Researcher: The target is shikimate kinase from an Actinomycetota bacterium.

Target sequence: MNINLIGMRGVGKSNVARRLSVLTKRPVMSTDVLIEYESGMGLPQFVAARGWRAFRDLEFDIIARLAELDGLIVDCGGGALIDLDSAGDEIYSARKVQLLRDGGPIVYLAGDIPRLAAKTASDPTRPVIDPALSAEAIMRRREPFYVSAADWTIMVERDTRQQAAEAIAARYPE

Starting minibinder: LMSLDELLDIGLEAFEEIIEIATKKYPELKGTGVLIEAHMKFMKKLAELLGEYDKYKKAVEELEN

In silico complex, binder last:
């Protein structure tokens, strides 16, 4: 069984994943890191060179490979639940969510959206999703997708990340 | 004693450098899943190491008290 972590940029998902890894001895597999490995590019460079549709298709391939493995903590990128329709608009990704569920539970690490948006503005290590929208607008648009995909939702603050990892480990012992 | 986060960061940094060298020298590895498998094995060993290190730190702290 894998444990799939979803959550918006800035919530501390990678920190919770690391703590959970220590508790469970499960390896953390970051979808964004694996996209960089497989493409040989940073994420902003990939999107600039190949576009968002190619990014979502590679992300799908990575998730499909991870779903065939066992005993992982899957640290899902912020757009892991996202696909693009024919117009290039963001929609819920039934194909990626089903693959994640086939591998194990999906845990949504939720935080205060206005705080997260303020914290993560203008991060150069991440590709720009839509320069016409604020980070908060993008997060509010995506929130229903996270709620829909999640088997369990945990509110996470900076000082509760260890407790979140402990709760996840206790709920999914194997 | 080094913190768990410091040890994890060192391990991840070292592995990322290995991956960079490997993909530069063997570009045919891209898209094969070999790098994903190697990363998984590394992260598994790192998680086990960090768990043992945490036990060691706690034992040392108990002896010093």
């Amino acid at each position: 069984m894998n444990i799939n972590l979803i959550g918006m940029r800035g919530v501390g998902k990678s920190n919770v994943a690391r703590r959970l890894s220590v508790l469970t001895k499960r390896p953390v597999m970051s979808t964004d890191v694996l996209i960089e490995y497989e493409s040989g590019m940073g994420l902003p460079q990939f999107v600039a060179a190949r576009g968002w549709r190619a990014f979502r298709d590679l992300e799908f391939d990575i998730i499909a490979r991870l779903a065939e493995l066992d005993g992982l903590i899957v640290d899902c990128g912020g757009g892991a639940l996202i696909d693009l329709d024919s117009a290039g608009d963001e929609i819920y990704s039934a194909r990626k969510v089903q693959l994640l569920r086939d591998g194990g539970p999906i845990v949504y690490l939720a935080g205060d959206i206005p705080r997260l948006a303020a914290k993560t503005a203008s991060d150069p290590t991440r590709p720009v999703i839509d320069p016409a929208l604020s980070a908060e607008a993008i997060m509010r648009r995506r929130e229903p997708f996270y709620v829909s995909a999640a088997d369990w939702t945990i509110m996470v603050e900076r000082d509760t990340r260890q407790q979140a990892a402990e709760a996840i480990a206790a709920r999914y012992p194997e | 004693l080094m913190s768990l986060d410091e040890l994890l960061d060192i391990g991840l940094e070292a592995f990322e450098e290995i991956i960079e060298i490997a993909t530069k020298k063997y570009p045919e590895l891209k898209g094969t899943g070999v790098l994903i498998e190697a990363h998984m094995k590394f992260m598994k060993k790192l998680a086990e190491l960090l768990g043992e290190y945490d036990k060691y730190k706690k034992a040392v702290e108990e002896l010093e008290n």

Modeller: All structures and binding outcomes here are computed predictions, not measurements.

Researcher: The binder's loop residue Lys30 only grazes target residues Tyr37 through Gly40. Would K30R cost it grip?

Modeller: No, its predicted grip tightens, making this the incumbent. Arg30 hydrogen-bonds to the backbone of target Tyr37 and rests against Glu38 and Gly40. Arginine's longer reach probably allows that bond.

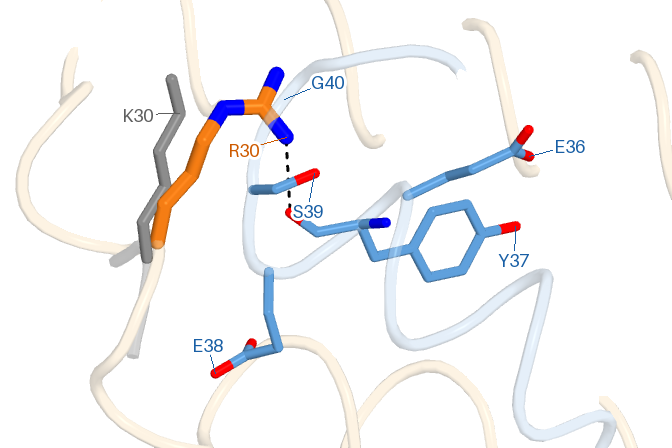
K30R beside target Tyr37 through Gly40, with the old side chain gray, the new one orange and target residues blue. Only one of the repeated predictions is pictured each time, with dashes for its possible hydrogen bonds; the text follows the consensus of the predictions, so the two can differ.

Researcher: In binder helix 2, Leu35 touches target Tyr37 and Lys44 touches target Pro27. Does L35K+K44L gain or lose affinity?

Modeller: It loses heavily in prediction, so the incumbent stays. No reliable bound arrangement emerges. Placing a charge against the aromatic ring may hurt, but neither substitution is isolated.

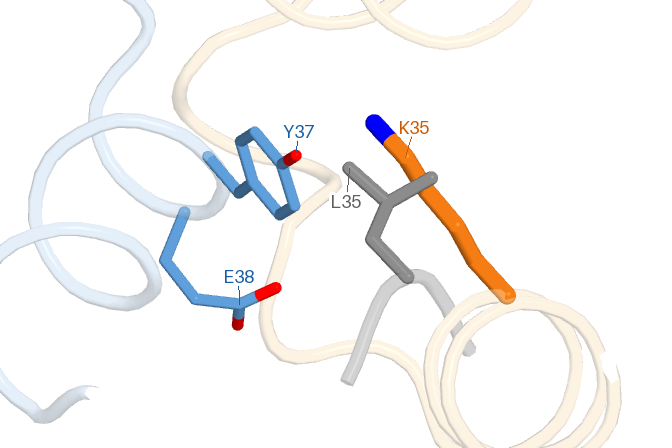
L35K, overlaid on the incumbent's pose, near target Tyr37 and Glu38.

Researcher: In binder helix 1, Leu8 meets target Arg18 and Ile19 meets target Tyr37. Is L8Y+I19V worth it?

Modeller: Probably, yes. A large gain is predicted, and both carry forward. Each keeps its partner, while binder Asp9 regains a salt bridge to Arg18. Tyrosine's ring may suit arginine's flat, charged group, though this round cannot apportion credit.

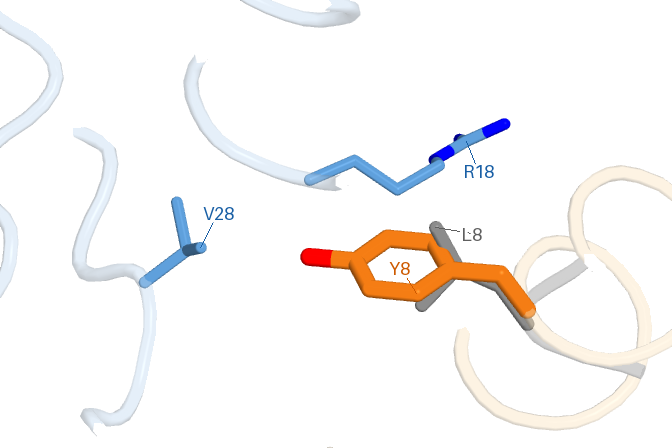
L8Y beside target Arg18 and Val28.

Researcher: Binder Ala47, in helix 2, sits against target Ser21 and Lys25. Is A47Y tighter or looser than the incumbent?

Modeller: Much looser, as modelled, and it is dropped. Tyr47 reaches target Ser21, Pro27 and Val28, but binder Met43, Lys44 and Glu48 lose contacts with the Lys25 to Pro27 loop. The ring probably wedges the helix away.

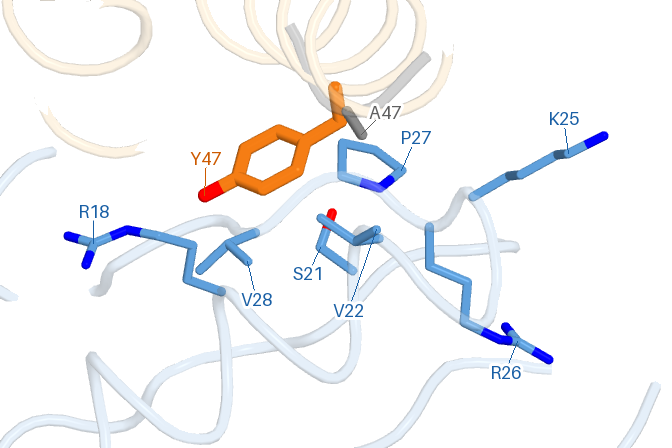
A47Y among target Ser21, Lys25, Pro27 and Val28.

Researcher: Binder Asp9, in helix 1, forms that salt bridge with target Arg18. Would you expect D9M to help engagement?

Modeller: No, it is expected to hinder it, so Asp9 stays. Methionine still touches Arg18 but cannot pair with its charge, which likely explains the loss.

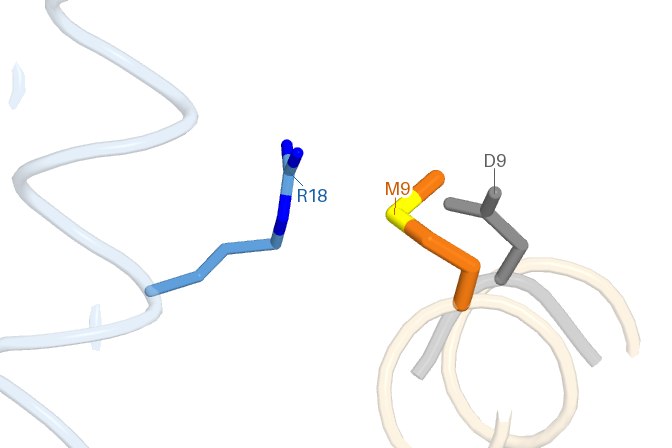
D9M beside target Arg18.

Researcher: Binder Leu12 in helix 1 skims target Arg18, and Glu48 in helix 2 leans on target Lys25. Would L12I+E48D lose grip?

Modeller: No, predicted grip is about the same, and neither is kept. Ile12 has no lasting contact and Asp48 hardly reaches Lys25, suggesting that both positions are peripheral.

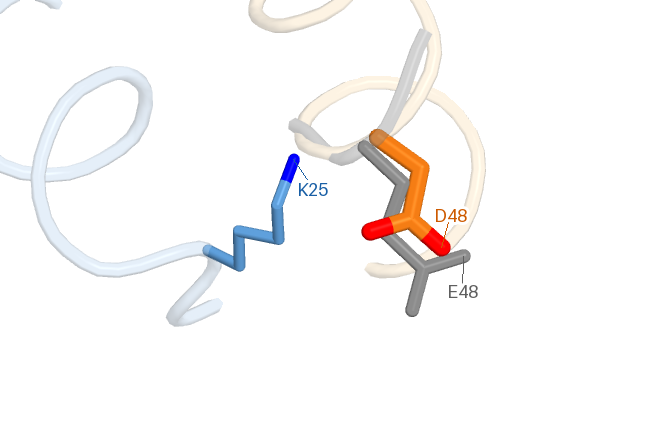
E48D beside target Lys25.

Researcher: Binder Met43, in helix 2, lies against target Pro27. Tell me whether M43W gains or loses affinity.

Modeller: It loses predicted affinity, so Met43 stays. Trp43 still meets Pro27, but despite gains elsewhere, binder Lys44 loses its hydrogen bond to the target's Lys25 backbone and Ala47 leaves target Ser21. The bulky ring may fit poorly here.

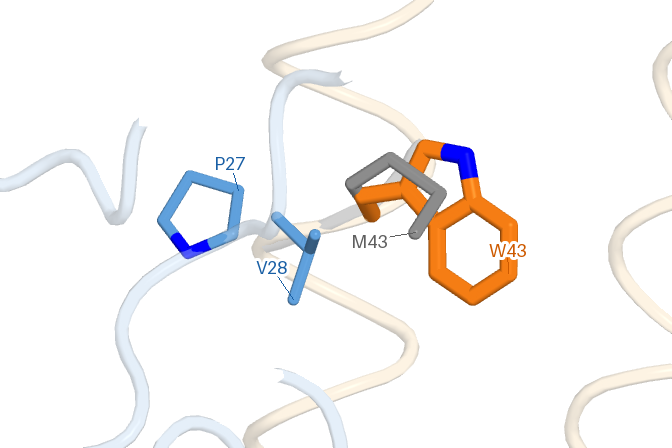
M43W beside target Pro27 and Val28.

Researcher: I'm thinking about E48Q, where the binder's glutamate touches target Lys25. Worth it?

Modeller: Not for binding; no real change is expected, and Glu48 stays. Glutamine makes no persistent contact, so this charge appears dispensable.

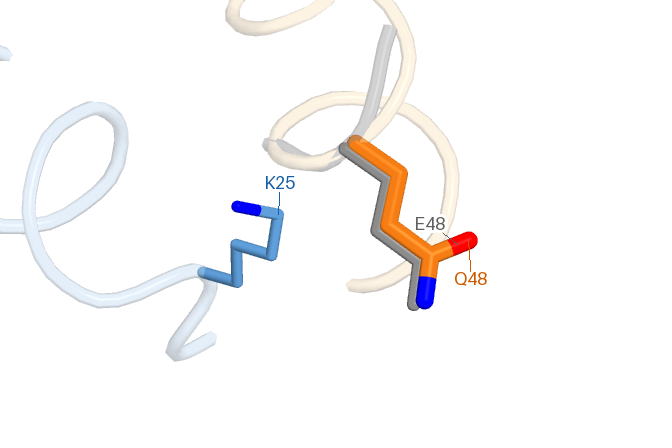
E48Q beside target Lys25.

Researcher: Binder Met40, in helix 2, nestles against target Met29 and Leu72. Is M40R tighter or looser?

Modeller: Tighter in prediction, and it becomes the incumbent. Arg40 keeps both contacts, presumably through its hydrocarbon stem. In the binder's loop, Gly31 now bonds backbone to backbone with target Glu38, and Gly33 adds a backbone hydrogen bond to that residue. This may contribute, but the contacts at position 40 don't explain the gain.

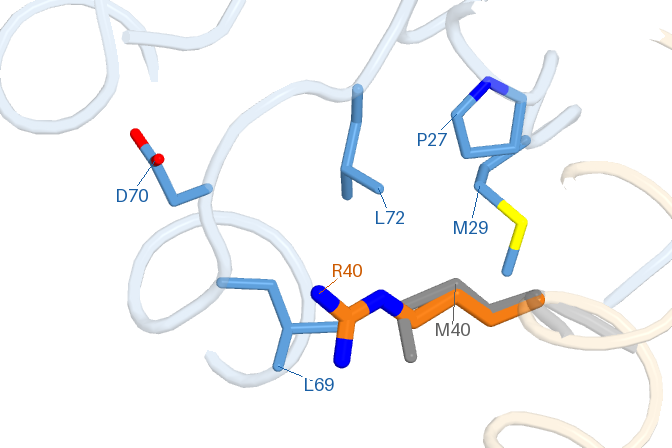
M40R among target Met29, Leu69, Asp70 and Leu72.

Researcher: The binder's loop residue Thr32 lightly brushes target Glu38 and Arg65. Would T32W help engagement?

Modeller: No, it is predicted to hinder it severely, and Thr32 stays. The variant cannot be placed reliably on the target. Perhaps tryptophan is too large where this loop approaches so closely.

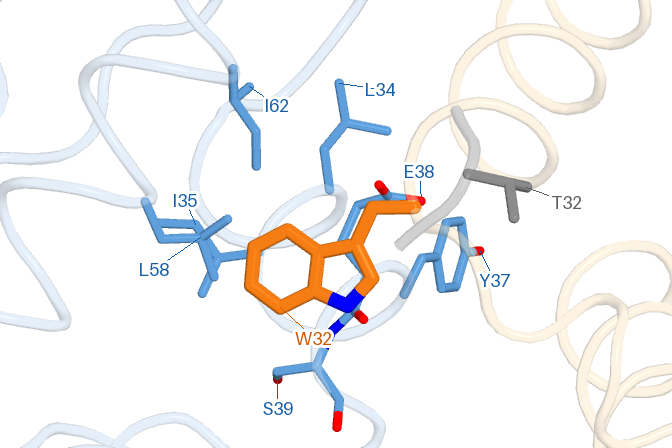
T32W, overlaid on the incumbent's pose, near target Leu34, Glu38 and Ile62.

Researcher: Back to binder Asp9 and its salt bridge to target Arg18. Would D9E loosen the grip?

Modeller: No, modelled grip is essentially unchanged, and Asp9 stays. Glutamate keeps the bridge and also lies along Arg18. Given the methionine result, charge seems to matter more than length.

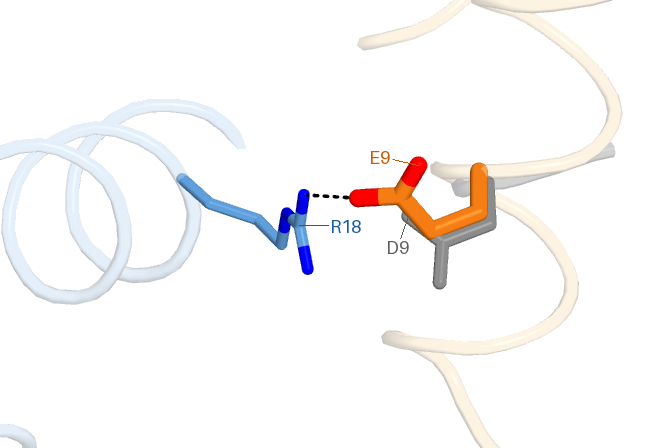
D9E beside target Arg18.

Researcher: Binder Tyr8 rests on target Arg18. Does the reversal Y8L gain or lose affinity?

Modeller: It loses computed affinity, so Tyr8 stays. Leucine still touches Arg18, but binder Asp9 loses its salt bridge. This supports a contribution from tyrosine itself, possibly by positioning Arg18 for that bridge.

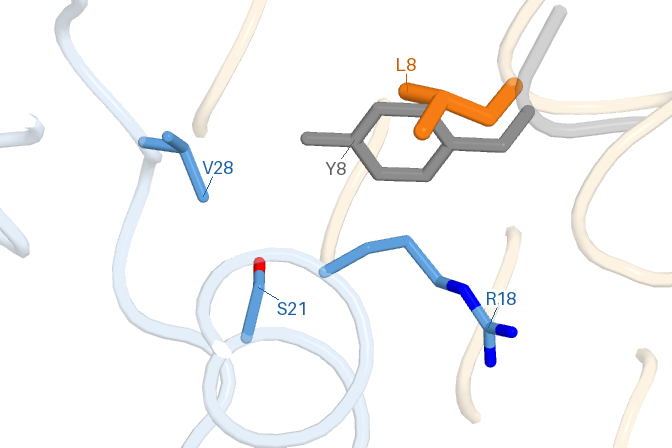
Y8L near target Arg18, Ser21 and Val28.

Researcher: Binder Arg30 bonds to the target's Tyr37 backbone and touches Gly40. Is R30K worth making?

Modeller: Probably not; binding is predicted to fall, and Arg30 stays. Lysine retains the Gly40 contact but loses the hydrogen bond, so positive charge alone seems insufficient.

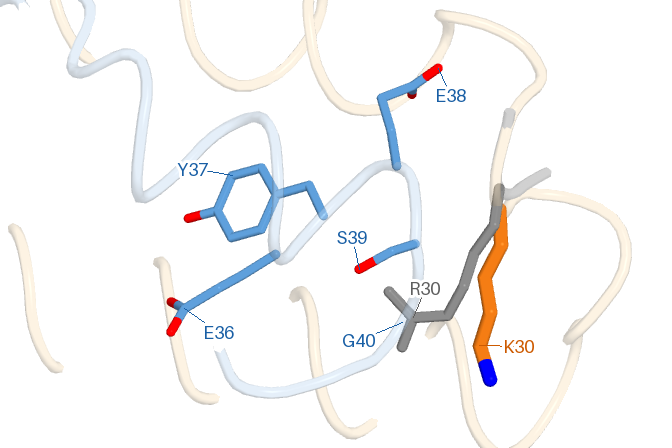
R30K beside target Tyr37 through Gly40.

Researcher: Binder Glu16, in helix 1, just reaches target Tyr37. Is E16M tighter or looser than the incumbent?

Modeller: Neither; predicted affinity roughly matches, and Glu16 stays. Methionine settles against target Val33 and Tyr37, but binder Phe15 loses its Tyr37 contact and the loop's hydrogen bonds rearrange. These changes may cancel.

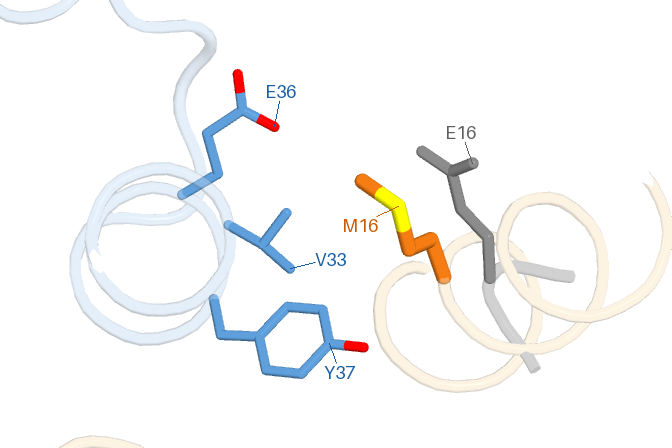
E16M near target Val33, Glu36 and Tyr37.

Researcher: Binder Arg40 contacts target Met29 and Leu72. Would you expect R40Y to help?

Modeller: No, modelled engagement seems unaffected, so Arg40 stays. Tyrosine keeps both partners and adds target Pro27 and Leu69, while binder Lys44 and Glu48 lose contacts with target Lys25. Broader hydrophobic coverage may merely offset those losses.

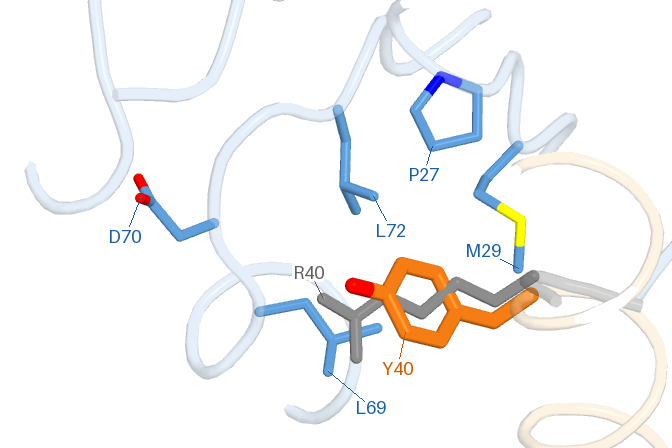
R40Y among target Pro27, Met29, Leu69 and Leu72.

Researcher: Binder Glu52, in helix 2, forms a salt bridge with target Lys25. Would E52D lose grip?

Modeller: No, predicted grip stays about level, and the incumbent stands. Aspartate preserves the bridge, so the flexible lysine apparently accommodates either length.

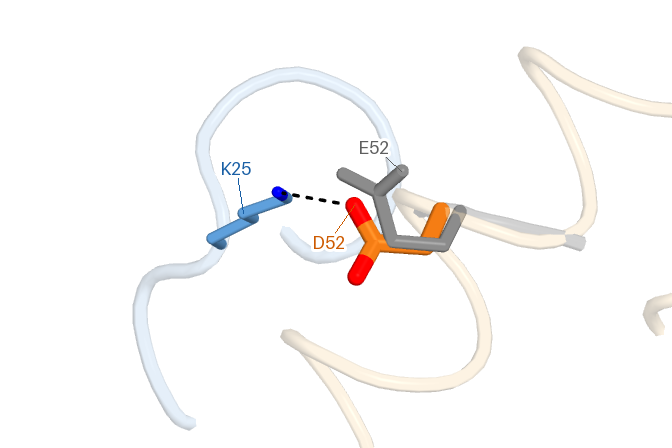
E52D beside target Lys25.

Researcher: Binder Leu50, in helix 2, makes marginal contact with target Val22. Does L50A gain or lose affinity?

Modeller: Neither, by prediction, and Leu50 stays. Alanine's contact is also marginal, suggesting the position contributes little. Elsewhere, binder Leu4 picks up target Arg18, Arg19 and Val22, while some contacts with target Tyr37 and Glu38 disappear.

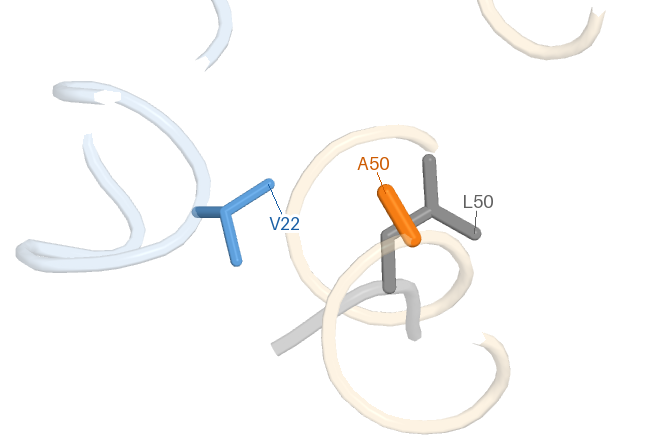
L50A beside target Val22.

Researcher: Binder Arg30 holds the target's Tyr37 backbone and touches Gly40, while binder Ala47 meets target Lys25. Is R30K+A47T worthwhile?

Modeller: Probably not; weaker binding is predicted, and neither is kept. Lys30 touches target Glu38 but lacks the backbone bond. Thr47 keeps Lys25 and hydrogen-bonds to target Ser21. R30K alone is already unfavorable, so threonine may be harmless, but it brings no rescue.

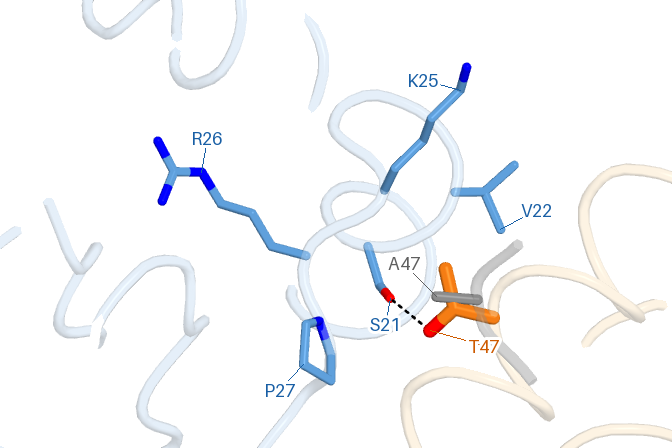
A47T near target Ser21 and Lys25.

Researcher: With binder Arg30 on the target's Tyr37 backbone and Arg40 against target Met29 and Leu72, is R30K+R40I tighter or looser?

Modeller: Far looser in prediction, so the incumbent stands. Lys30 again lacks the bond, Ile40 trades target Leu72 for Leu69, and binder Lys44, Glu48 and Glu52 lose their links to target Lys25. The drop exceeds that of R30K alone, suggesting that short, branched isoleucine fits poorly, at least in this pairing.

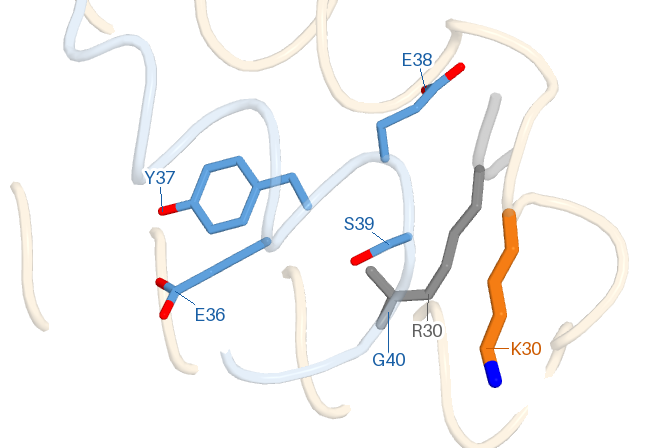
R30K, from R30K+R40I, beside target Tyr37 through Gly40.

Researcher: Which design is best overall?

Modeller: The one carrying L8Y+I19V+K30R+M40R, predicted to bind far better than the start, with a confidently modelled interface.

Final sequence: LMSLDELYDIGLEAFEEIVEIATKKYPELRGTGVLIEAHRKFMKKLAELLGEYDKYKKAVEELEN

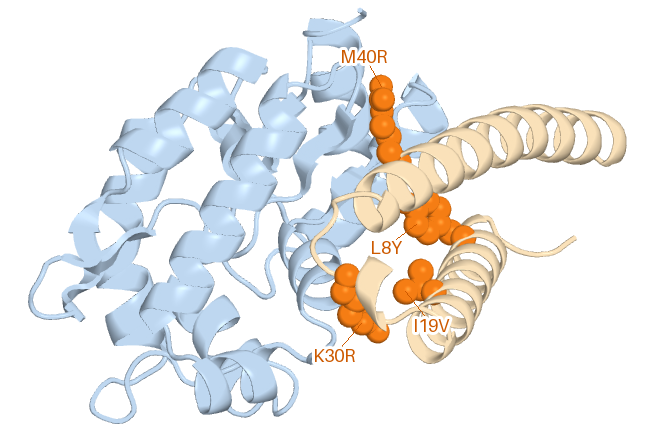
The final complex, with the target pale blue, the binder pale orange and side chains differing from the start as orange spheres.

Researcher: What does this target want from a binder?

Modeller: At target Arg18, the predictions favor tyrosine at binder position 8 and an acid of either length at 9. Around target Tyr37 and Glu38, they favor arginine at 30 for its backbone hydrogen bond, in a loop whose glycines also bond to the target. Binder Phe15, Val19, Leu35, Ile36 and His39 supply the surrounding packing, though none is tested alone.

Against target Met29 and Leu72, position 40 does best with arginine or tyrosine. Along the target's Lys25 to Pro27 loop, the favored arrangement keeps binder Met43, Lys44 and a small residue at 47.

The predictions disfavor bulky aromatics at 32, 43 and 47, losing the charge at 9, lysine at 30, especially with isoleucine at 40, and the L35K+K44L pair. The substitutions tried at 12, 16, 48, 50 and 52 make little difference, and added contacts alone do not assure tighter predicted binding.